A tyrosine sits on the surface of a helix, with another tyrosine on one side and a glutamate on the other. That is the landmark of our site, on a phosphoesterase from Anaerococcus.

Here is the target: MKILVTSDTHGMYDAISDYILSHDDIDLLIHAGDGLEDVEKIYYETGIAHYAVKGNNDYFIEEDYEKVINLGDKKIFLSHGHRYNIDFTYENILEKAKQESCDIIIFGHIHKYVNEIKNGILLLNPGSPYLARDGFYGFVILEIDDKIKLNRIELN

And here is our starting minibinder, 64 residues in three helices: SKKERRERRLKKLKKETDKKSKELVDKYYGPGAAKKITVKEAMANPKFHKEMKAMVKRLRKKYQ

The predicted pose of the binder on its target:
């Protein structure tokens, strides 16, 4: 299963749509918030199956602030992170993911790429394709099969 | 502009995709199924998802 993971798109939907349209093997889009309108536009251009959560800048579209997603034998905690003090610590979101028995946390908000293992949990932030704060303008391809594989896709 | 044309096409795609995706649910799960099964729920079926992507691709060509 190949998953396009993005976040904090803030109006930039076109590069993501174009990638999905040119790659027939993308099975799922996951969006970690601050781009619900972008997800809607991507869906109508591509027909892609998707999960999204509400970020602190998502205003008019009804959506959950967090989700627990089962993909194969992996359980994903999806949250923008703004409700877990993510600017300052991972401890609150790690505690919540542990309570939900999740293997992976996908989050956003800070506009920085994160790929770290803490307490046996994969912390993944795909950064922002448009408003990056770490110089990485892109998203992540996450593969969940027998193993977890990550590939960063830079848009520059 | 290219962006303005893309946004106008999106408005047409939204209307047609919503209609045709519900018709596809009925095709896969029987007449009237779209009143009980959401398109999102149907997208969990890989064969349905593949047809959904193909349908949207055809609509994009129609409204270029």
């Amino acid at each position: 299963m190949k998953i396009l993971v993005t976040s904090d798109t803030h109006g930039m939907y076109d590069a993501i749509s174009d990638y999905i349209l040119s790659h027939d093997d993308i099975d799922l889009l996951i969006h970690a918030g601050d781009g619900l309108e972008d997800v809607e536009k991507i869906y109508y251009e591509t027909g892609i199956a998707h999960y999204a959560v509400k970020g602190n800048n998502d205003y008019f579209i009804e959506e959950d602030y967090e989700k627990v997603i089962n993909l194969g034998d992996k359980k994903i905690f999806l949250s923008h992170g703004h409700r877990y003090n993510i600017d300052f610590t991972y401890e609150n979101i790690l505690e919540k993911a542990k309570q939900e028995s999740c293997d992976i946390i996908i989050f956003g908000h800070i506009h920085k790429y994160v790929n770290e293992i803490k307490n046996g949990i994969l912390l993944l932030n795909p950064g922002s394709p448009y408003l990056a704060r770490d110089g990485f303008y892109g998203f992540v391809i996450l593969e969940i099969d027998d193993k977890i594989k990550l590939n960063r896709i830079e848009l520059n | 502009s290219k962006k303005e044309r893309r946004e106008r096409r999106l408005k047409k795609l939204k209307k047609e995709t919503d209609k045709k995706s519900k018709e596809l649910v009925d095709k896969y799960y029987g007449p009237g199924a779209a009143k009980k099964i959401t398109v999102k729920e149907a997208m969990a079926n890989p064969k349905f998802h593949k047809e959904m992507k193909a349908m949207v691709k055809r609509l994009r060509k129609k409204y270029q």

Every structure and every effect on binding here is a computer prediction, not a measurement.

Our landmark is the target's Tyr44. The binder's first helix runs past it from the target's Tyr13, the second meets the target's loop at Ile48 and Ala49, and the third follows that loop toward the target's Leu21. Each mutant is built on the best design so far, which I call the template, and is compared with it.

We begin in the second helix with Lys40→Gln. The lysine sits near another positive charge, the target's Lys67. So here's the deal with this mutant: it is predicted to bind better, and it becomes the template. The glutamine rests against the target's His50 and hydrogen bonds to its backbone, while the binder's Thr17 and Met43 reach the target's Tyr43. Trading repulsion for a hydrogen bond is the likely benefit.

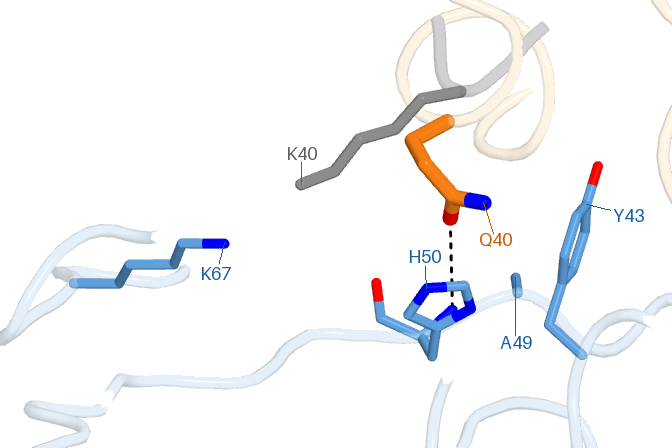
Lys40→Gln, with the old side chain gray, the new one orange, and the target's Tyr43, Ala49, His50 and Lys67 blue. Only one of the repeated predictions is pictured each time, with dashes for its possible hydrogen bonds; some don't hold up in repeat predictions, and the text doesn't count them.

Next come Glu7→Asp and Leu13→Phe, in the first helix. The glutamate hydrogen bonds to the target's Tyr13 and pairs with its Lys41; the leucine grazes its Tyr44 and Glu45. My guess, from the prediction, is that the pair greatly weakens binding. No reliable bound arrangement emerges. Aspartate may fall short, or phenylalanine may crowd the surface.

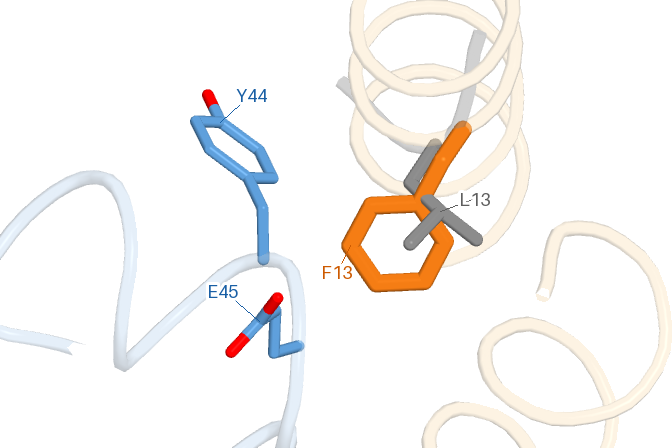
Leu13→Phe, overlaid on the template's pose, by the target's Tyr44 and Glu45.

Now take Lys14→Met and Thr17→Val. Both old residues lean on the target's Tyr44, the threonine also on its Tyr43. With these substitutions, the modelled complex seems more tightly bound, and we carry both forward. Both new side chains meet Tyr44, though some contacts elsewhere lapse. Nonpolar groups plausibly suit that ring, but neither substitution can take sole credit.

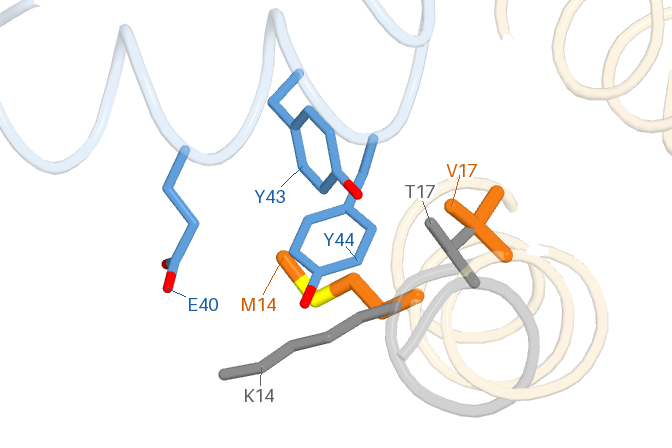
Lys14→Met and Thr17→Val beside the target's Glu40, Tyr43 and Tyr44.

Consider Leu10→Met, Asp18→Lys and Met43→Ala. The leucine touches the target's Lys41 and Tyr44, the aspartate hydrogen bonds to that tyrosine, and the methionine covers the target's Tyr43, Ile48 and Ala49. It is the combination we assess, and its predicted binding is far weaker than the template's. The binder cannot be placed with confidence; I suspect the loss of hydrogen bonding and nonpolar bulk together.

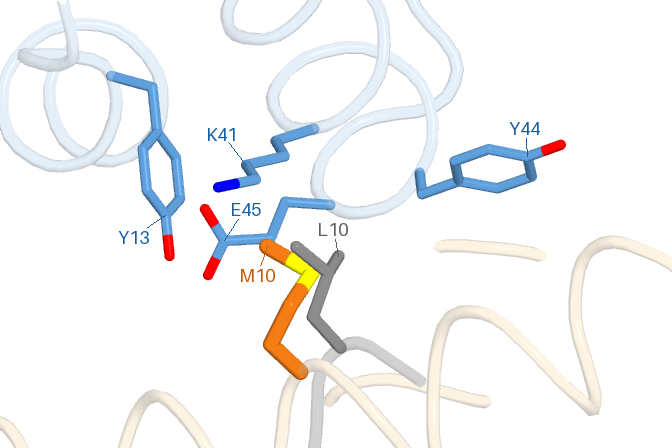
Leu10→Met among the target's Tyr13, Lys41, Tyr44 and Glu45.

What about Val17→Ile, where the valine rests on the target's Tyr44? Once it is made, the binder is expected to grip far more loosely than the template does. There is no dependable pose to inspect, but the extra carbon may be hard to accommodate.

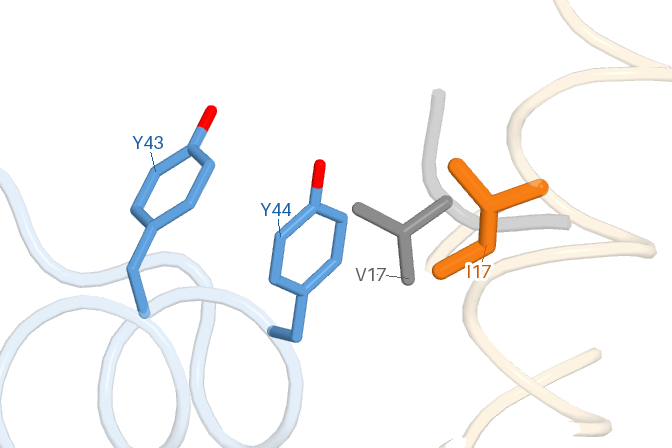
Val17→Ile beside the target's Tyr43 and Tyr44.

In the third helix we have Arg60→Met. The arginine forms a salt bridge with the target's Asp18 and lies against its Leu21. Here's the deal: this mutant is predicted to bind much worse. Its placement is uncertain, so I can only suggest that a wholly nonpolar side chain suits this partly acidic patch poorly.

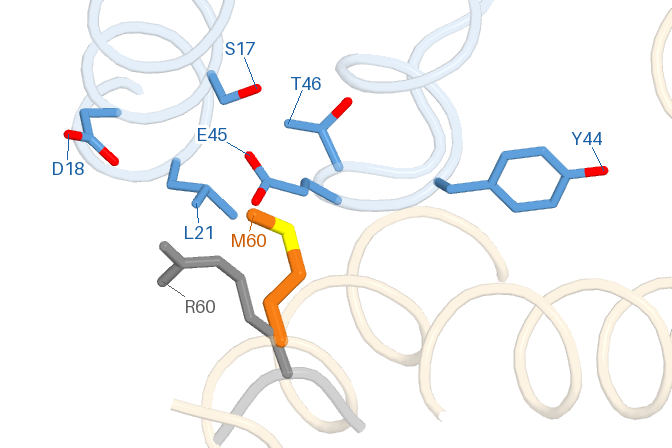
Arg60→Met, overlaid on the template's pose, near the target's Asp18, Leu21 and Glu45.

Back in the first helix, take Lys3→Arg, Glu7→Val and Leu10→Lys. The lysine brushes the target's Gly11, the glutamate holds its Tyr13 and Lys41, and the leucine meets its Lys41 and Tyr44. My guess, given the computation, is that these sharply weaken binding. None of the new residues makes a firm contact, and the binder's Arg6 lets go of the target's Asp14 and Asp18. Removing an acid and adding a positive charge near Lys41 probably unsettles this end.

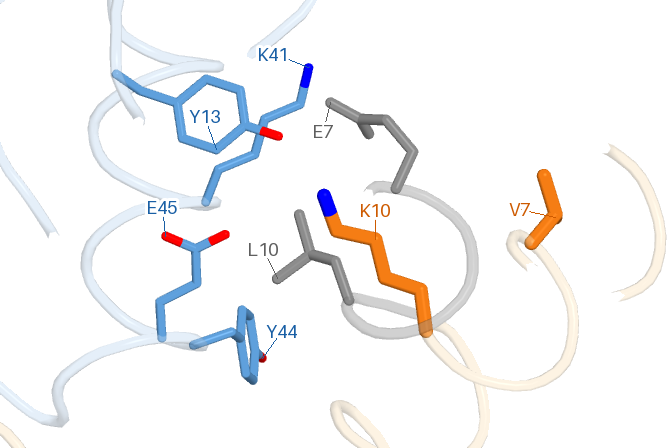
Glu7→Val and Leu10→Lys near the target's Tyr13, Lys41, Tyr44 and Glu45.

Now Val17→Gly, again replacing the valine against the target's Tyr44. With glycine, the modelled complex seems much more loosely bound. The binder shifts, glycine hardly reaches the tyrosine, and the binder's Asp18 loses its hydrogen bond to it, although new contacts form earlier in the helix. Valine apparently supplies about the right bulk, and glycine may also destabilize the helix.

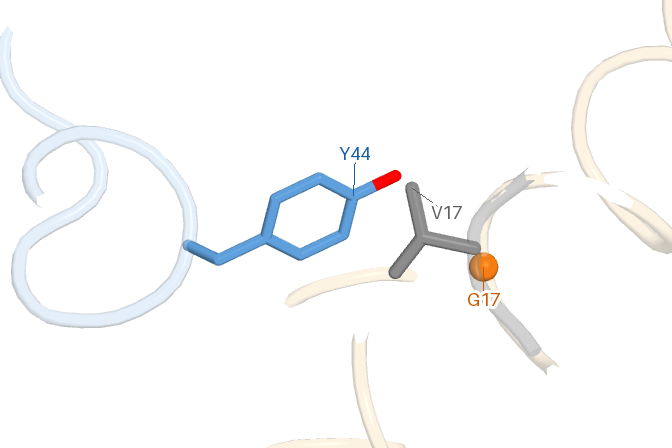
Val17→Gly by the target's Tyr44, with the old binder overlaid on the new pose.

Then come Met14→Lys, Lys20→Arg and Arg60→Tyr. The methionine touches the target's Tyr44, the lysine has no regular partner, and the arginine engages the target's Asp18 and Leu21. Assessed together, they give predicted binding stronger than the template's, and all three carry forward. The restored lysine still meets Tyr44, the binder's Arg20 stays unengaged, and its Tyr60 lies across the target's Leu21 and Glu45. A broad ring with a polar tip may compensate for the salt bridge, though nothing isolates its contribution.

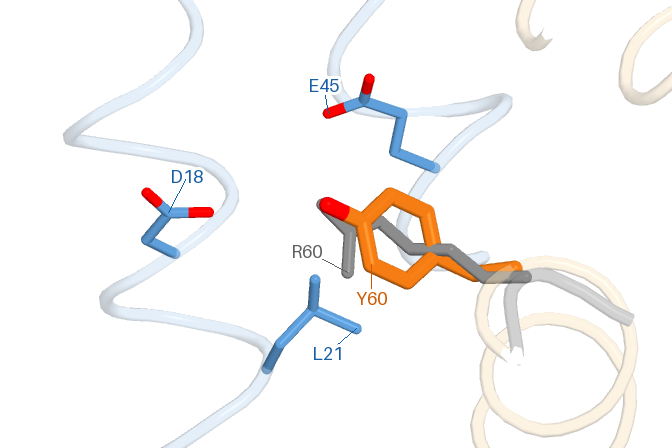
Arg60→Tyr beside the target's Asp18, Leu21 and Glu45.

Our next substitution is Lys53→Tyr, in the third helix. The lysine hydrogen bonds to the target's backbone at Asp24 and Ile26 and touches its Ile48. Once this is made, the predicted grip is much looser than the template's. Tyrosine adds contact with the target's Ile20 and Thr46 but loses Asp24, and the binder's His49 loses its backbone bond to the target's Ala49. The ring may gain its place at its neighbours' expense.

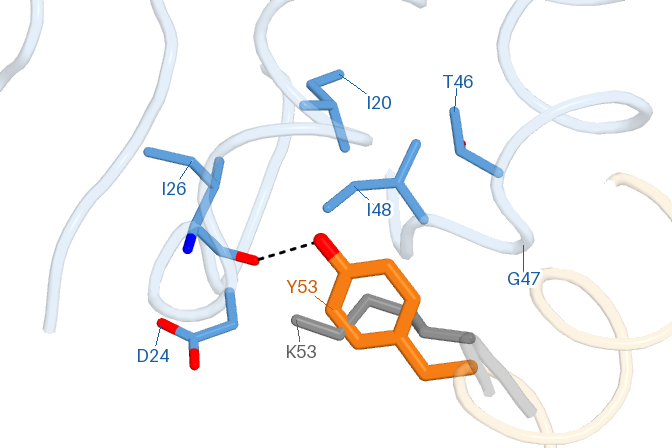
Lys53→Tyr among the target's Ile20, Asp24, Ile26, Thr46 and Ile48.

Now pair Lys14→Met with Asp18→Trp. Both old residues contact the target's Tyr44, the aspartate with a hydrogen bond. The deal here is much worse predicted binding. Methionine keeps its contact, but tryptophan only skims the tyrosine. Since an earlier template carried this methionine, I suspect the tryptophan and the missing hydrogen bond.

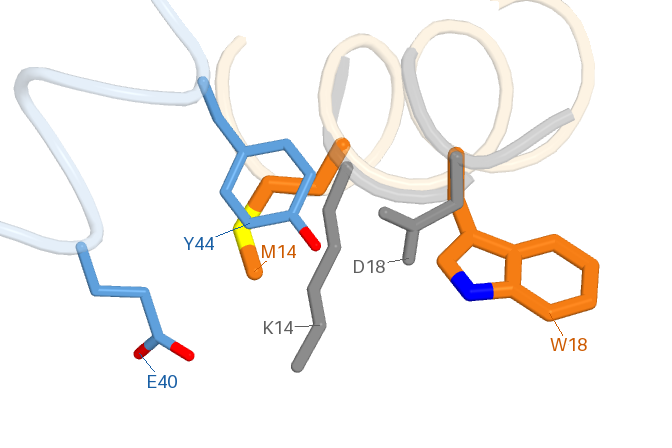
Lys14→Met and Asp18→Trp beside the target's Glu40 and Tyr44.

Take Leu13→Val, where the template's leucine now presses on the target's Glu45. My guess, following the prediction, is that it weakens binding. Valine merely brushes the target's Tyr44, and despite gains elsewhere, the binder's Glu7 loses its hydrogen bond to the target's Tyr13. The shorter side chain may let the helix settle differently.

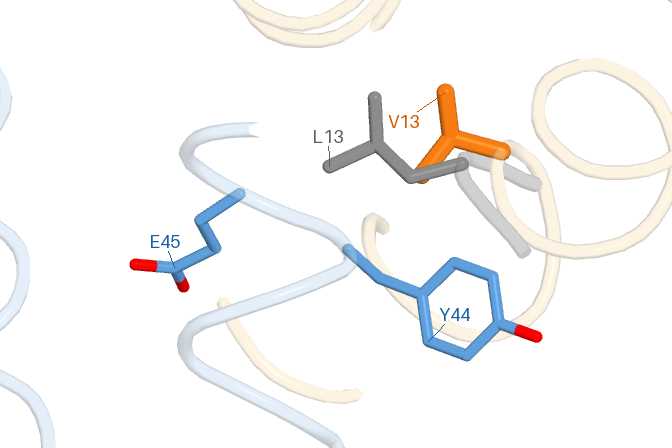
Leu13→Val beside the target's Tyr44 and Glu45.

Next, Leu13→Ala comes with Lys57→Phe. The leucine meets the target's Glu45, while the third-helix lysine touches the target's Leu21 and hydrogen bonds to its backbone. With both, the computed complex seems more loosely bound. Alanine has no lasting contact, phenylalanine touches Leu21 without the bond, and the binder's Glu7 again loses its hydrogen bond. Either substitution could be responsible.

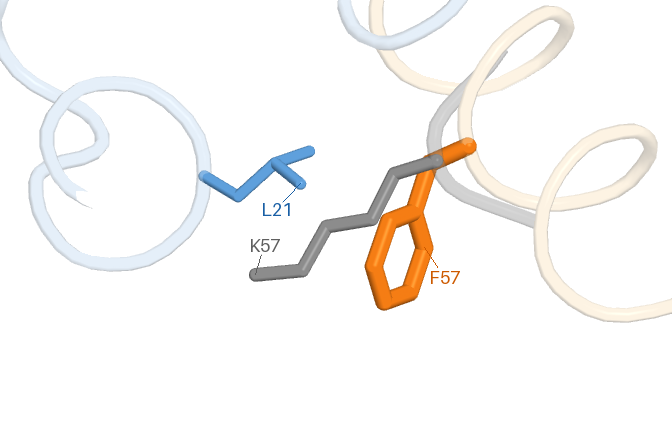
Lys57→Phe beside the target's Leu21.

Consider Arg6→Lys, Lys14→Met and Tyr60→Thr. The arginine forms salt bridges with the target's Asp18 and Glu45, the lysine meets its Tyr44, and the tyrosine covers its Leu21 and Glu45. It is the trio we assess, and its computed binding is far weaker than the template's. No trustworthy pose results. Shorter reach at binder positions 6 and 60 is a possible cause.

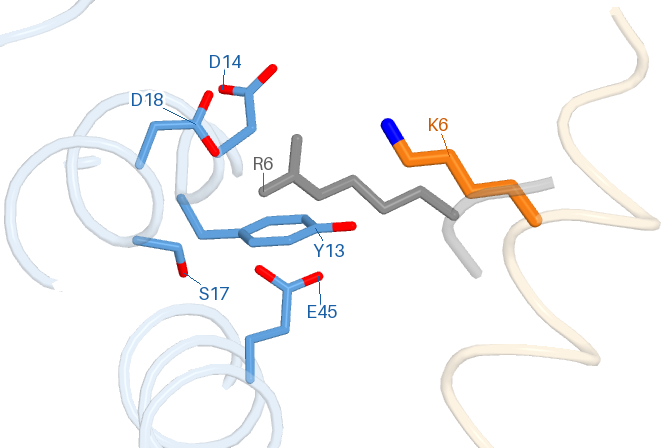
Arg6→Lys, overlaid on the template's pose, near the target's Tyr13, Asp14, Asp18 and Glu45.

In the second helix, Val39→Ile changes a residue that grazes the target's Tyr43. Once it is made, the binder is expected to grip about as tightly as the template, which we keep. Isoleucine also just grazes that tyrosine, suggesting spare room at this edge.

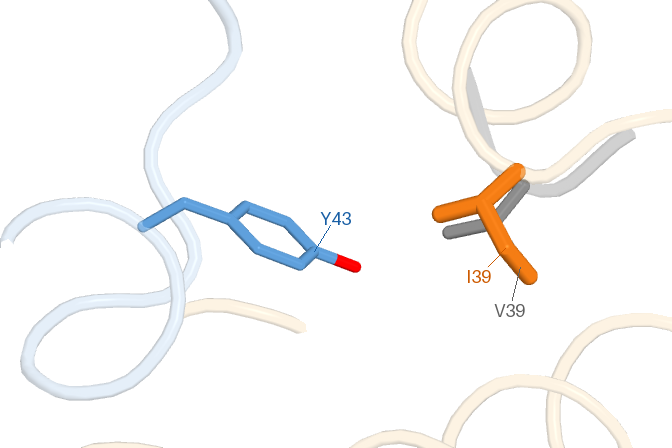
Val39→Ile beside the target's Tyr43.

What about Leu13→Tyr, replacing the leucine against the target's Glu45? Here's the deal with this one: it is predicted to bind far worse. The new ring contacts the target's Tyr44 and hydrogen bonds to its backbone, but the Glu45 contact goes, as does the hydrogen bond from the binder's Glu7. The smaller replacements lose these too, so leucine's shape may help seat the helix.

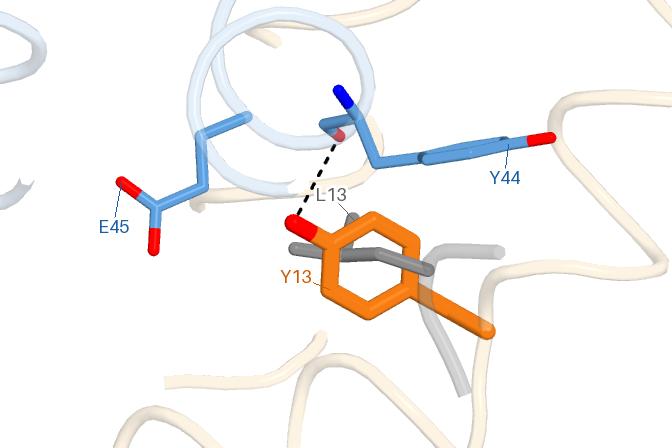
Leu13→Tyr beside the target's Tyr44 and Glu45.

Now Val56→Ile, in the third helix, where valine sits against the target's Glu45, Thr46 and Gly47. My reading of the prediction is that this greatly weakens binding. Isoleucine keeps those partners, but the binder's Leu13, Met43 and His49 give up contacts while others appear. Extra bulk so near the target's backbone may nudge the binder out of place.

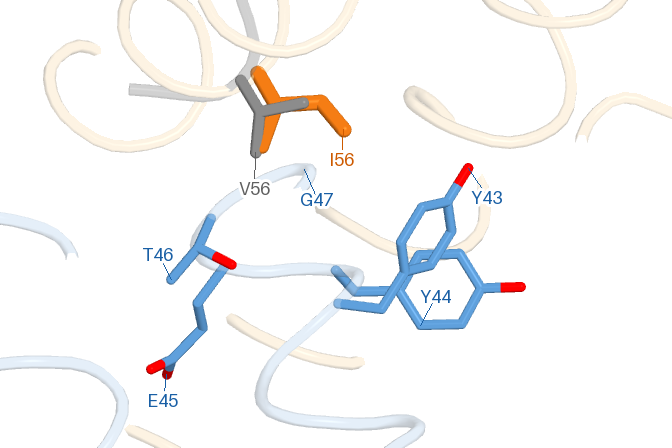
Val56→Ile along the target's Tyr43 through Gly47.

We return to Val17→Ile on the present template, where valine touches both the target's Tyr43 and Tyr44. With isoleucine, the modelled complex seems more loosely bound. The new residue keeps only Tyr44, and the binder's Leu13 leaves the target's Glu45, despite gains earlier in the helix. Again, the space appears to suit valine's size.

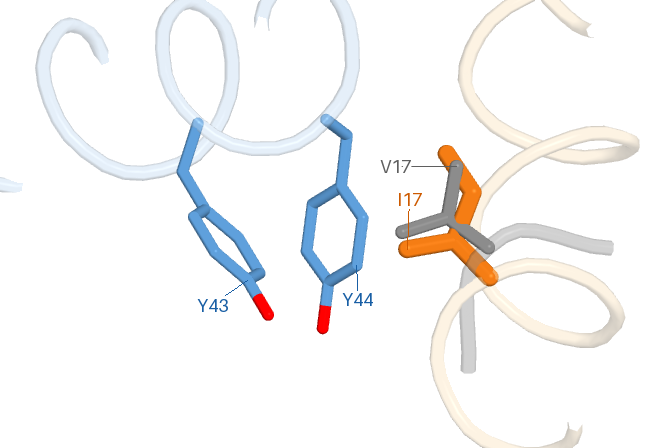
Val17→Ile with the target's Tyr43 and Tyr44.

So the best design overall carries Thr17→Val, Lys20→Arg, Lys40→Gln and Arg60→Tyr. It is predicted to bind far better than the starting design, with a confidently modelled interface.

Here is its sequence: SKKERRERRLKKLKKEVDKRSKELVDKYYGPGAAKKITVQEAMANPKFHKEMKAMVKRLYKKYQ

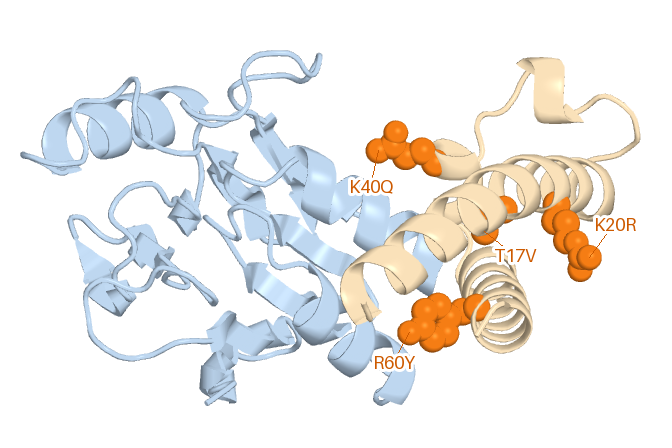
The whole final complex, target pale blue and binder pale orange, with side chains that differ from the start as orange spheres.

What does this target want? Around its Tyr43, Tyr44 and Glu45, the predictions favor closely fitted nonpolar side chains: leucine at binder position 13 and valines at 17 and 56. Both larger and smaller residues fare worse at 13, as do isoleucine and glycine at 17, and one added carbon is costly at 56. The binder's Leu10, Met43 and Met52 complete that surface, though none is tested alone, while its position 14 accepts lysine or methionine.

Around this core, the predictions favor keeping the polar partners: the binder's Arg6 for the target's acids, Glu7 for the target's Tyr13 and Lys41, Asp18 for the target's Tyr44, and the binder's His49, Lys53 and Lys57 for exposed backbone. Of these, only Lys53 is tested by itself. At binder position 40, neutral glutamine is preferred to lysine, although its contact with the target's His50 does not persist in the final model. At binder position 60, the favored designs have a large side chain with a polar end, tyrosine or arginine, rather than methionine. Above all, the predictions argue against placing like charges together, and against bulk that adds a local contact while costing the hydrogen bonds and close fit already there.